User: The target is a phage envelope protein, or possibly one domain of it: MSKAIENLLNAQQFAMSIRSQIGGFPYLAEALRKAGITRNIWNLPSCQSIYLTEYGSVVSQGTPLVNTTVDIPLFDREALIKALRIDQAGQSSFPEFLKASWEAGVVSYIVDFKKRVVIYYGVLGESYSEDYPAVEIG
The starting binder is a nanobody, numbered sequentially along its chain: EVQLVESGGGQVETGGSLRLSCQASGSISDLDLVAWFRQRPGKEREFVATISRLLSVTTYGSSVKGRFTISRDNAKSTVYLQMNSLKPEDTAVYYCYALEGFRFSWGQGTQVTVSS

Modelled complex:
């Protein structure tokens, strides 16, 4: 097991071990940042997830949304925001969120753990970003 | 959020075995981590075991290492905890716990009682 994979695994286990009240995404994101993870990058058609770490980079393959030749949906900022709010309210699973984001024209997104921002990209250079708050974990 | 339903708890004598199940909604192969925690009477929840999505790496709490085995069956969307050589100190409510897409989810718990 490479150092990069070991570091990512330990970071995820560290995030899991935190006993403080879990406030959703910002707390997991801060745990990963403290463990040396700098960015997470999602490619939505393939559902490949890339982690950039202090020890190198890791790719993780999920279940692809797209397994054939299809048109890429046009970027629809309002549809993306709707999908985000449904998911933030706990009303979608992660696969459902990824599918809704893809249908809203998102081809990739980046979580920047240092800047505490998530940036969603369309294929023609469109983008939408949301900051998340700094939090303290034990 | 992923839903988790534990089963397989019950009463067993010291030295016995039990197998707990945690069934997840959707595909467990996409869950970044699945873990078992337990809460012994009068104690805080404590870590028991985890299985990672990355290379299916398993880790165990020191008090259960060598006696408990975590595994998964992707076709059944289920994670198992095989508990062997059970001791009265293993008496607890056992909780399934999962991480998916920056979300944590808990199951409702299943009671394990180990009699002397």
Where does it sit?

Model: It covers a helical face of the target that includes L9, Q12, Q13 and M16. Its CDR1 and CDR2 also reach the target's Q61 and T63, while CDR3 extends toward the target's F25, L28, D87 and F94. All structures and effects on binding described here come from computational prediction, not from experiment.

User: What does L33H do in CDR1?

Model: It is predicted to be neutral, so the starting design remains the incumbent. Leucine lies against the target's Q12, Q13 and M16. Histidine keeps Q12 and M16, trades Q13 for L9 and adds a hydrogen bond to Q12. The binder's L54 meanwhile leaves the target's L8, so gains and losses may cancel.

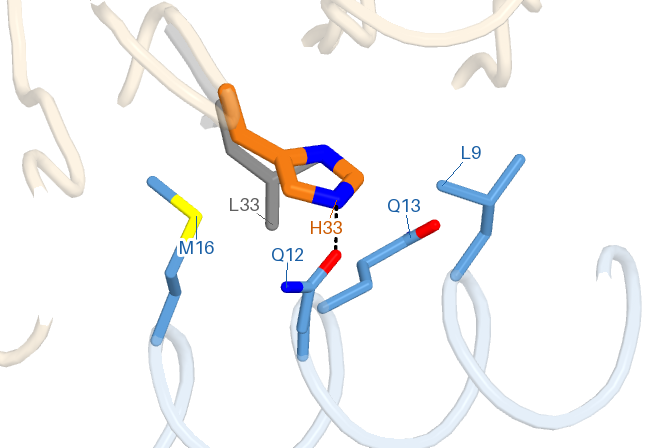
L33H beside the target's L9, Q12, Q13 and M16, with the old side chain gray, the new one orange and target residues blue. Dashes in these pictures mark polar contacts in a single prediction; the description keeps to bonds found in a majority of the models.

User: And E100V, in CDR3?

Model: The modelled interface deteriorates, and the replacement is dropped. Valine touches the target's F94 just as glutamate does, while the binder's F104 loses the target's A15. A branched side chain may sit less well in this loop, but the contacts say little about why.

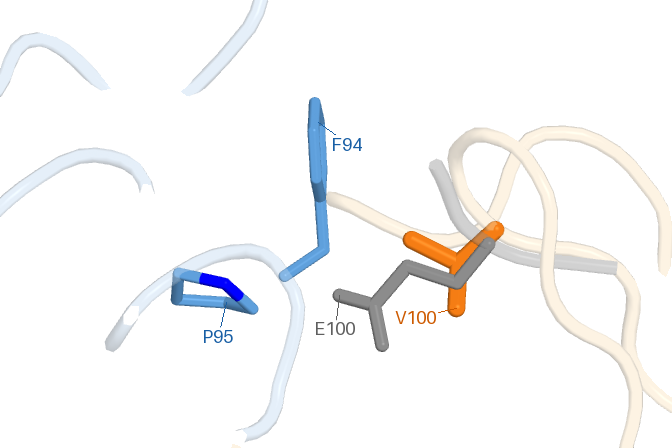
E100V with the target's F94 and P95.

User: How does R53K in CDR2 fare?

Model: It is predicted to boost binding, and this variant becomes the incumbent. Arginine hydrogen-bonds to the backbone of the target's Q61. Lysine keeps that bond and adds one to the target's S60. Its compact charged tip plausibly fits this strand better, even though the binder's F104 slips off the target's L28.

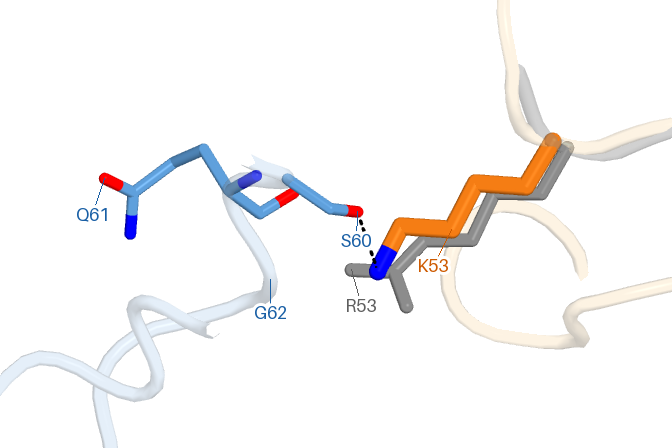
R53K with the target's S60, Q61 and G62.

User: What about E100P?

Model: It is predicted to be very harmful and is set aside. The incumbent's glutamate rests against the target's F94 and P95, but with proline the nanobody cannot be placed reliably. Proline restricts the backbone and lacks an amide hydrogen, which could distort CDR3.

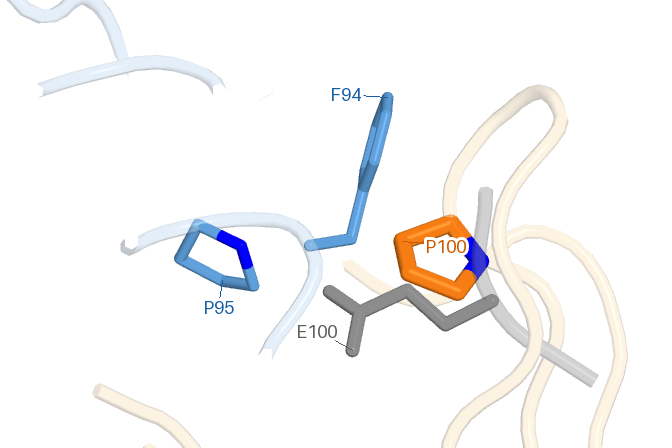
E100P with the target's F94 and P95.

User: What happens with D32Y+S52G, in CDR1 and CDR2?

Model: The modelled interface deteriorates sharply, so the incumbent stays. The binder's D32 only grazes the target's Q12, as its S52 does the target's L9, yet the variant has no dependable binding mode. Tyrosine might crowd the site or glycine might loosen CDR2; the two effects cannot be separated.

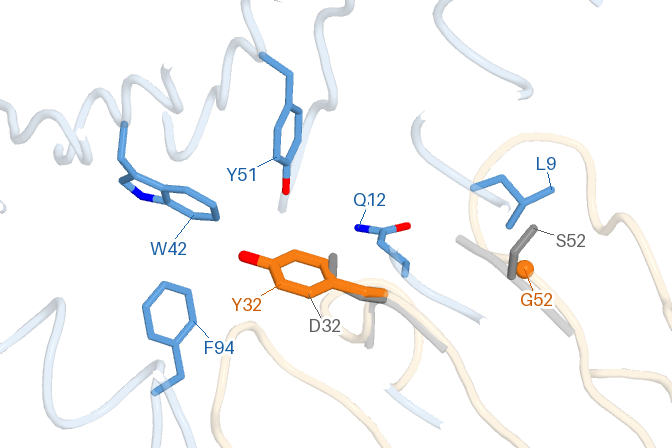
D32Y+S52G laid onto the incumbent's pose, near the target's L9, Q12, W42, Y51 and F94.

User: What does F104G do in CDR3?

Model: This variant is predicted to bind more weakly and is not kept. The phenylalanine ring lies against the target's A15, whereas glycine merely brushes the target's L28. Removing the ring probably leaves a nonpolar patch uncovered.

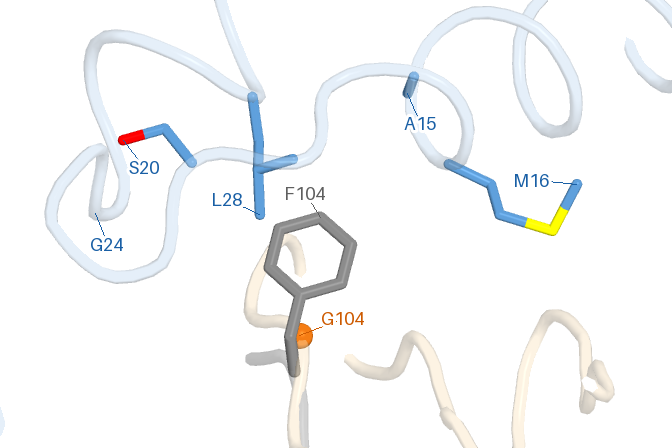
F104G with the target's A15, M16, S20, G24 and L28.

User: And S52A+L55R, both in CDR2?

Model: The pair is predicted to be strongly deleterious, leaving the incumbent in place. Alanine, like serine, is only marginally in contact with the target's L9. Leucine nestles against the target's M1 and I5, which arginine hardly reaches. A charge on that greasy patch is a plausible cause, though neither replacement is isolated.

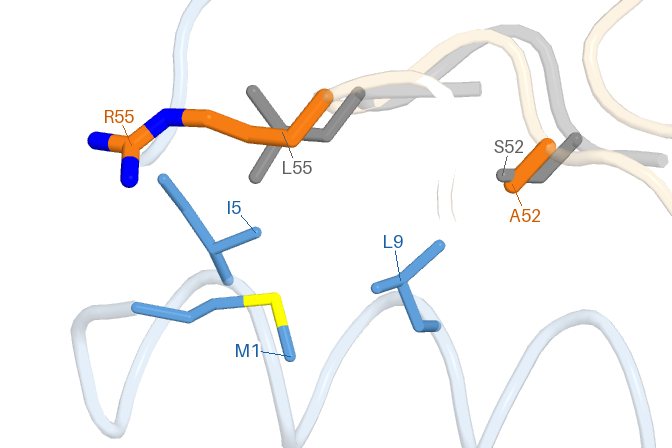
S52A+L55R with the target's M1, I5 and L9.

User: How about F102W in CDR3?

Model: The modelled interface improves, making this variant the incumbent. Phenylalanine occupies a hydrophobic pocket formed by the target's F25, L28, L32 and F113. Tryptophan keeps these, extends to the target's N40, F94 and V111, and hydrogen-bonds to its Y109. Fuller occupation of the pocket seems to outweigh the contacts that the binder's T50 and T59 lose with the target's Q13.

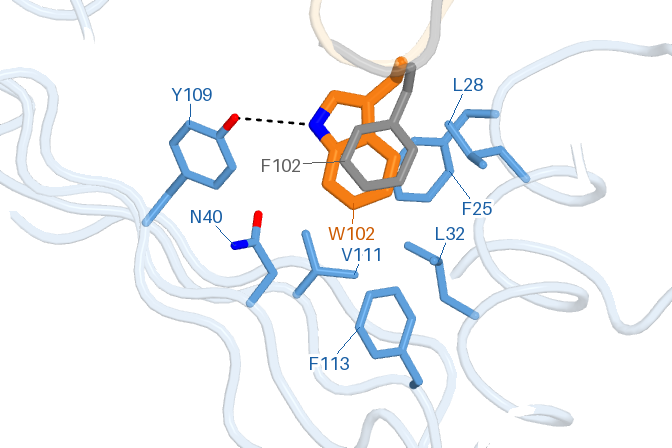
F102W among the target's F25, L28, L32, N40, Y109, V111 and F113.

User: What is the effect of F104K?

Model: It is predicted to diminish binding severely and is discarded. In the incumbent, the ring covers the target's A15 and M16; with lysine, no trustworthy complex emerges. Together with the glycine variant, this suggests that the position needs nonpolar bulk, and that a charge is especially costly.

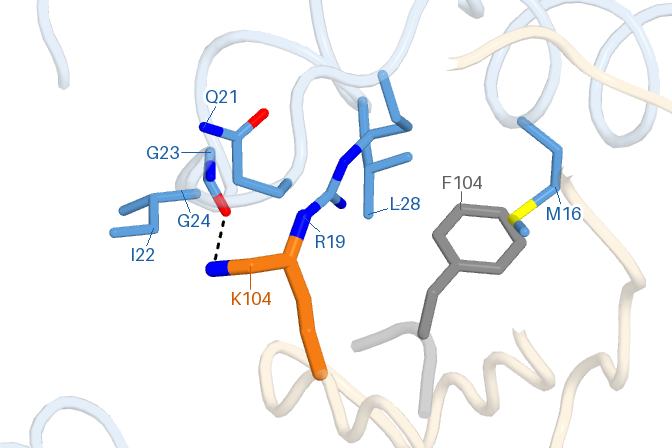
F104K with the target's M16, R19, G24 and L28.

User: And S27N+L55F, in CDR1 and CDR2?

Model: Together they are predicted to be harmless but no help, so the incumbent stands. Asparagine turns serine's faint contact with the target's T63 into a hydrogen bond. Phenylalanine keeps leucine's contact with the target's I5 but gives up M1, which the binder's V57 picks up. The patch apparently stays covered.

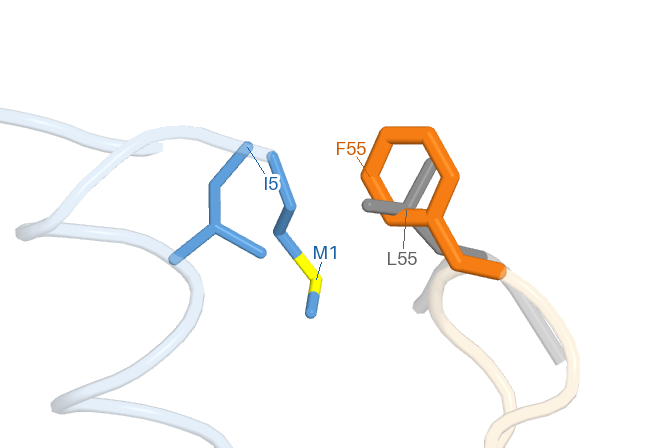
L55F with the target's M1 and I5.

User: What comes of L33H+W102F?

Model: The combination is predicted to be beneficial and becomes the incumbent. Compared with leucine, histidine gives up the target's Q13, stays against its Q12 and M16, and hydrogen-bonds to Q12. The restored phenylalanine loses tryptophan's extra reach and bond to the target's Y109, but holds the pocket's core and touches the target's A29. The binder's Y97 also gains a hydrogen bond to the backbone of the target's M16.

This design differs from the earlier R53K incumbent only by L33H. Histidine therefore appears to help alongside the binder's K53, although it makes no clear difference in the starting design.

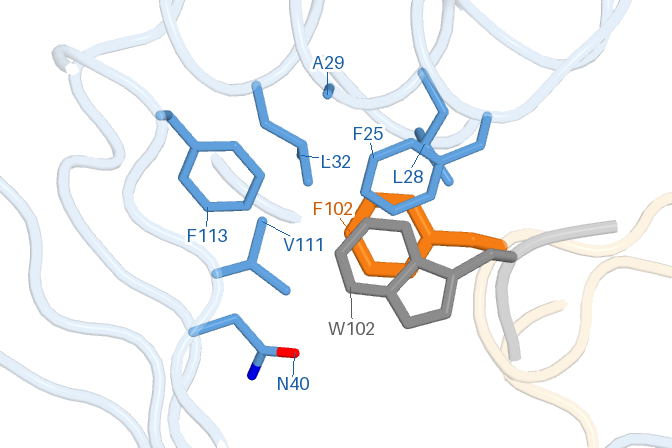
W102F among the target's F25, L28, A29, L32 and F113.

User: What does S52V+L54I do in CDR2?

Model: Predicted binding is much weaker, and neither replacement is kept. Both positions still touch the target's L9, but isoleucine loses leucine's contact with the target's S60. The binder's K53 also loses its bond to the backbone of the target's Q61, and the binder's L55 leaves the target's I5. Side chains that branch close to the backbone may reshape the loop.

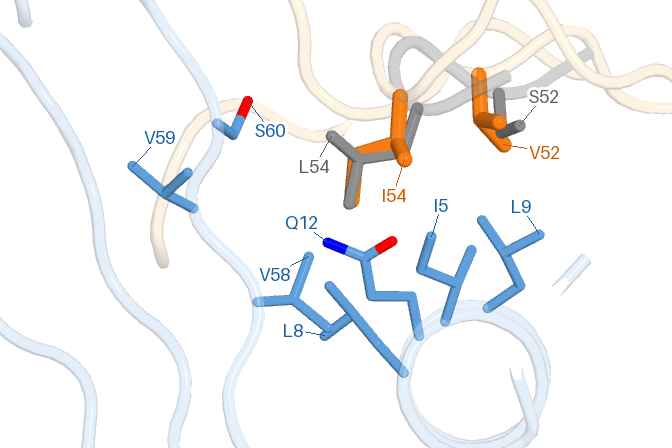
S52V+L54I with the target's I5, L8, L9, Q12 and S60.

User: How does R103N in CDR3 turn out?

Model: It is predicted to be deleterious, so arginine stays. Arginine forms a salt bridge with the target's D87 and leans on its F94. Asparagine, shorter and uncharged, only skims these and the target's S92 and S93, which probably accounts for the loss.

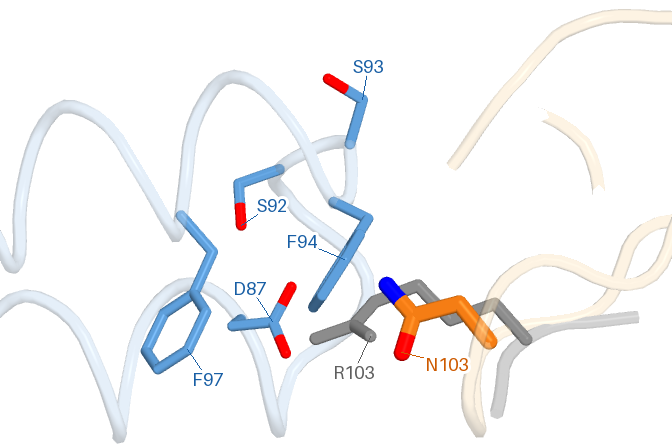
R103N with the target's D87, S92, S93, F94 and F97.

User: What about D32N+L55F?

Model: The modelled interface deteriorates, and the incumbent holds. Phenylalanine meets the target's M1 and I5 as leucine does, while asparagine loses aspartate's light touch on the target's Q12. The nanobody shifts, and its D30 loses its hydrogen bonds to the target's T63. Since L55F is tolerated in another pairing, suspicion falls on D32N, without proof.

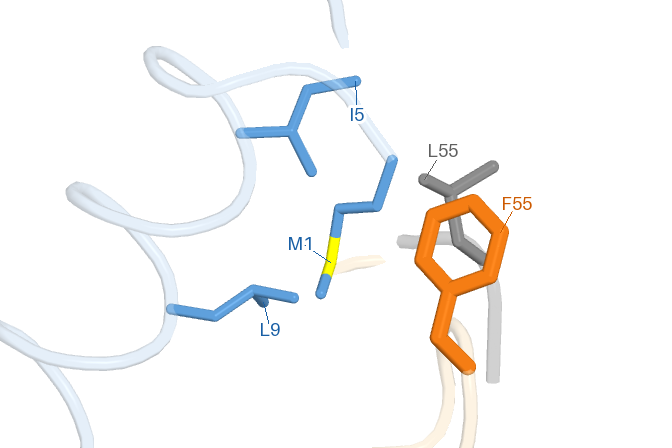
L55F with the target's M1, I5 and L9.

User: And L55G by itself?

Model: It is predicted to be highly harmful and is rejected. Glycine has no side chain to replace leucine against the target's M1 and I5, and the nanobody's placement becomes uncertain. This supports a need for hydrophobic bulk here, though added loop flexibility could contribute.

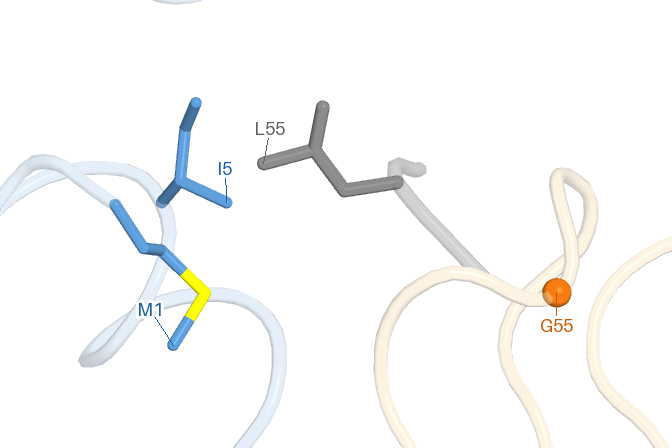
L55G laid onto the incumbent's pose, beside the target's M1 and I5.

User: What happens with D32E+A98D, in CDR1 and CDR3?

Model: The pair is predicted to diminish binding greatly, so the incumbent is unchanged. The binder's D32 and A98 make only glancing contact with the target's Q12 and M16, respectively, and the variant yields no convincing complex. A new charge near the target's methionine could be responsible, as could the longer glutamate.

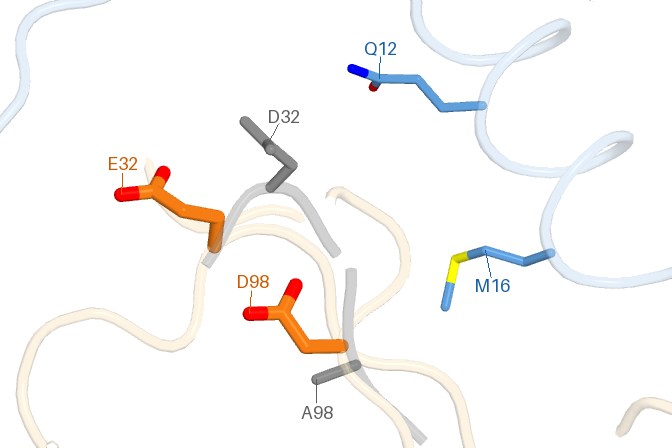
D32E+A98D laid onto the incumbent's pose, near the target's Q12 and M16.

User: How does R103F compare with the incumbent?

Model: It is predicted to bind more weakly and is not adopted. Phenylalanine lies against the target's D87, S93 and F94, but cannot form arginine's salt bridge with D87. Since asparagine also falls short, the positive charge seems to matter more than contact alone.

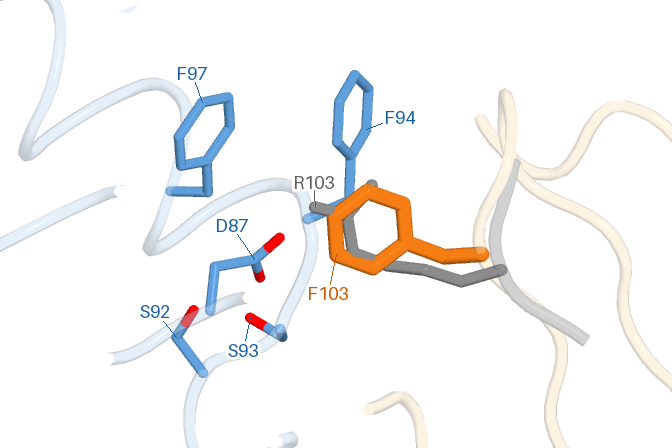
R103F with the target's D87, S92, S93, F94 and F97.

User: And L55F+G101V, in CDR2 and CDR3?

Model: The modelled interface deteriorates markedly, and both are dropped. Phenylalanine preserves leucine's contacts with the target's M1 and I5. Where glycine just brushes the target's F94, valine presses against F94 and W42, and the binder's L99 and F102 lose the target's L28 and A29, respectively. Valine may be nudging CDR3 out of place, although it is not tried alone.

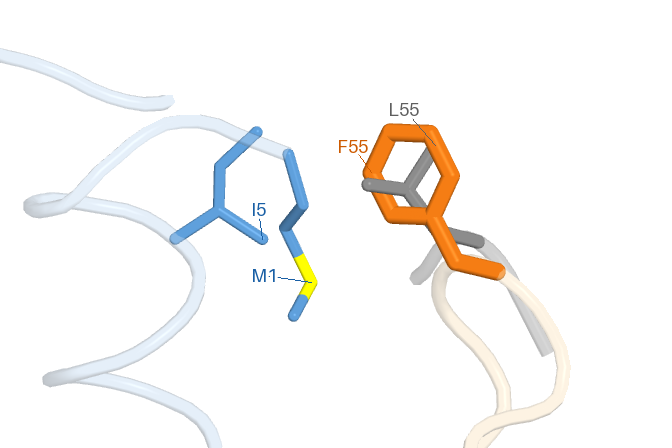
L55F with the target's M1 and I5.

User: Which design comes out best overall?

Model: It is the starting nanobody with L33H+R53K. Its interface is modelled with confidence, and it is predicted to bind far more tightly than the start. Its sequence is: EVQLVESGGGQVETGGSLRLSCQASGSISDLDHVAWFRQRPGKEREFVATISKLLSVTTYGSSVKGRFTISRDNAKSTVYLQMNSLKPEDTAVYYCYALEGFRFSWGQGTQVTVSS

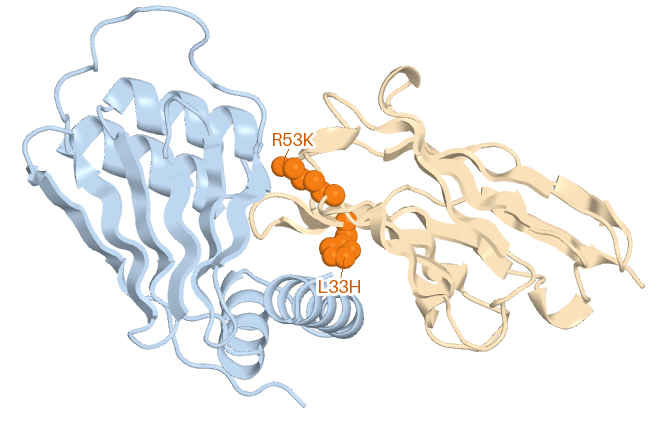
The whole final complex, with the target pale blue, the binder pale orange and the side chains that differ from the start as orange spheres.

User: So what does this target want from a binder?

Model: The predictions favor hydrophobic anchors with well-placed polar groups around them. The binder needs nonpolar bulk at 104, against the target's A15 and M16, and at 55, against the target's M1 and I5. An aromatic ring at binder position 102 fills the pocket of the target's F25, L28, L32 and F113. Phenylalanine serves in the best design, while tryptophan helps in the one background where it is tried.

Among polar residues, the predictions favor the binder's K53 for the target's S60 and Q61, its R103 for the target's D87 and, with K53 present, its H33 for the target's Q12.

They disfavor glycine or a positive charge at binder positions 55 and 104, valine or proline at 100, and losing the charge at 103. Binder residues D32, S52, A98 and G101 also look best left alone despite their modest contacts, though that evidence comes only from paired replacements.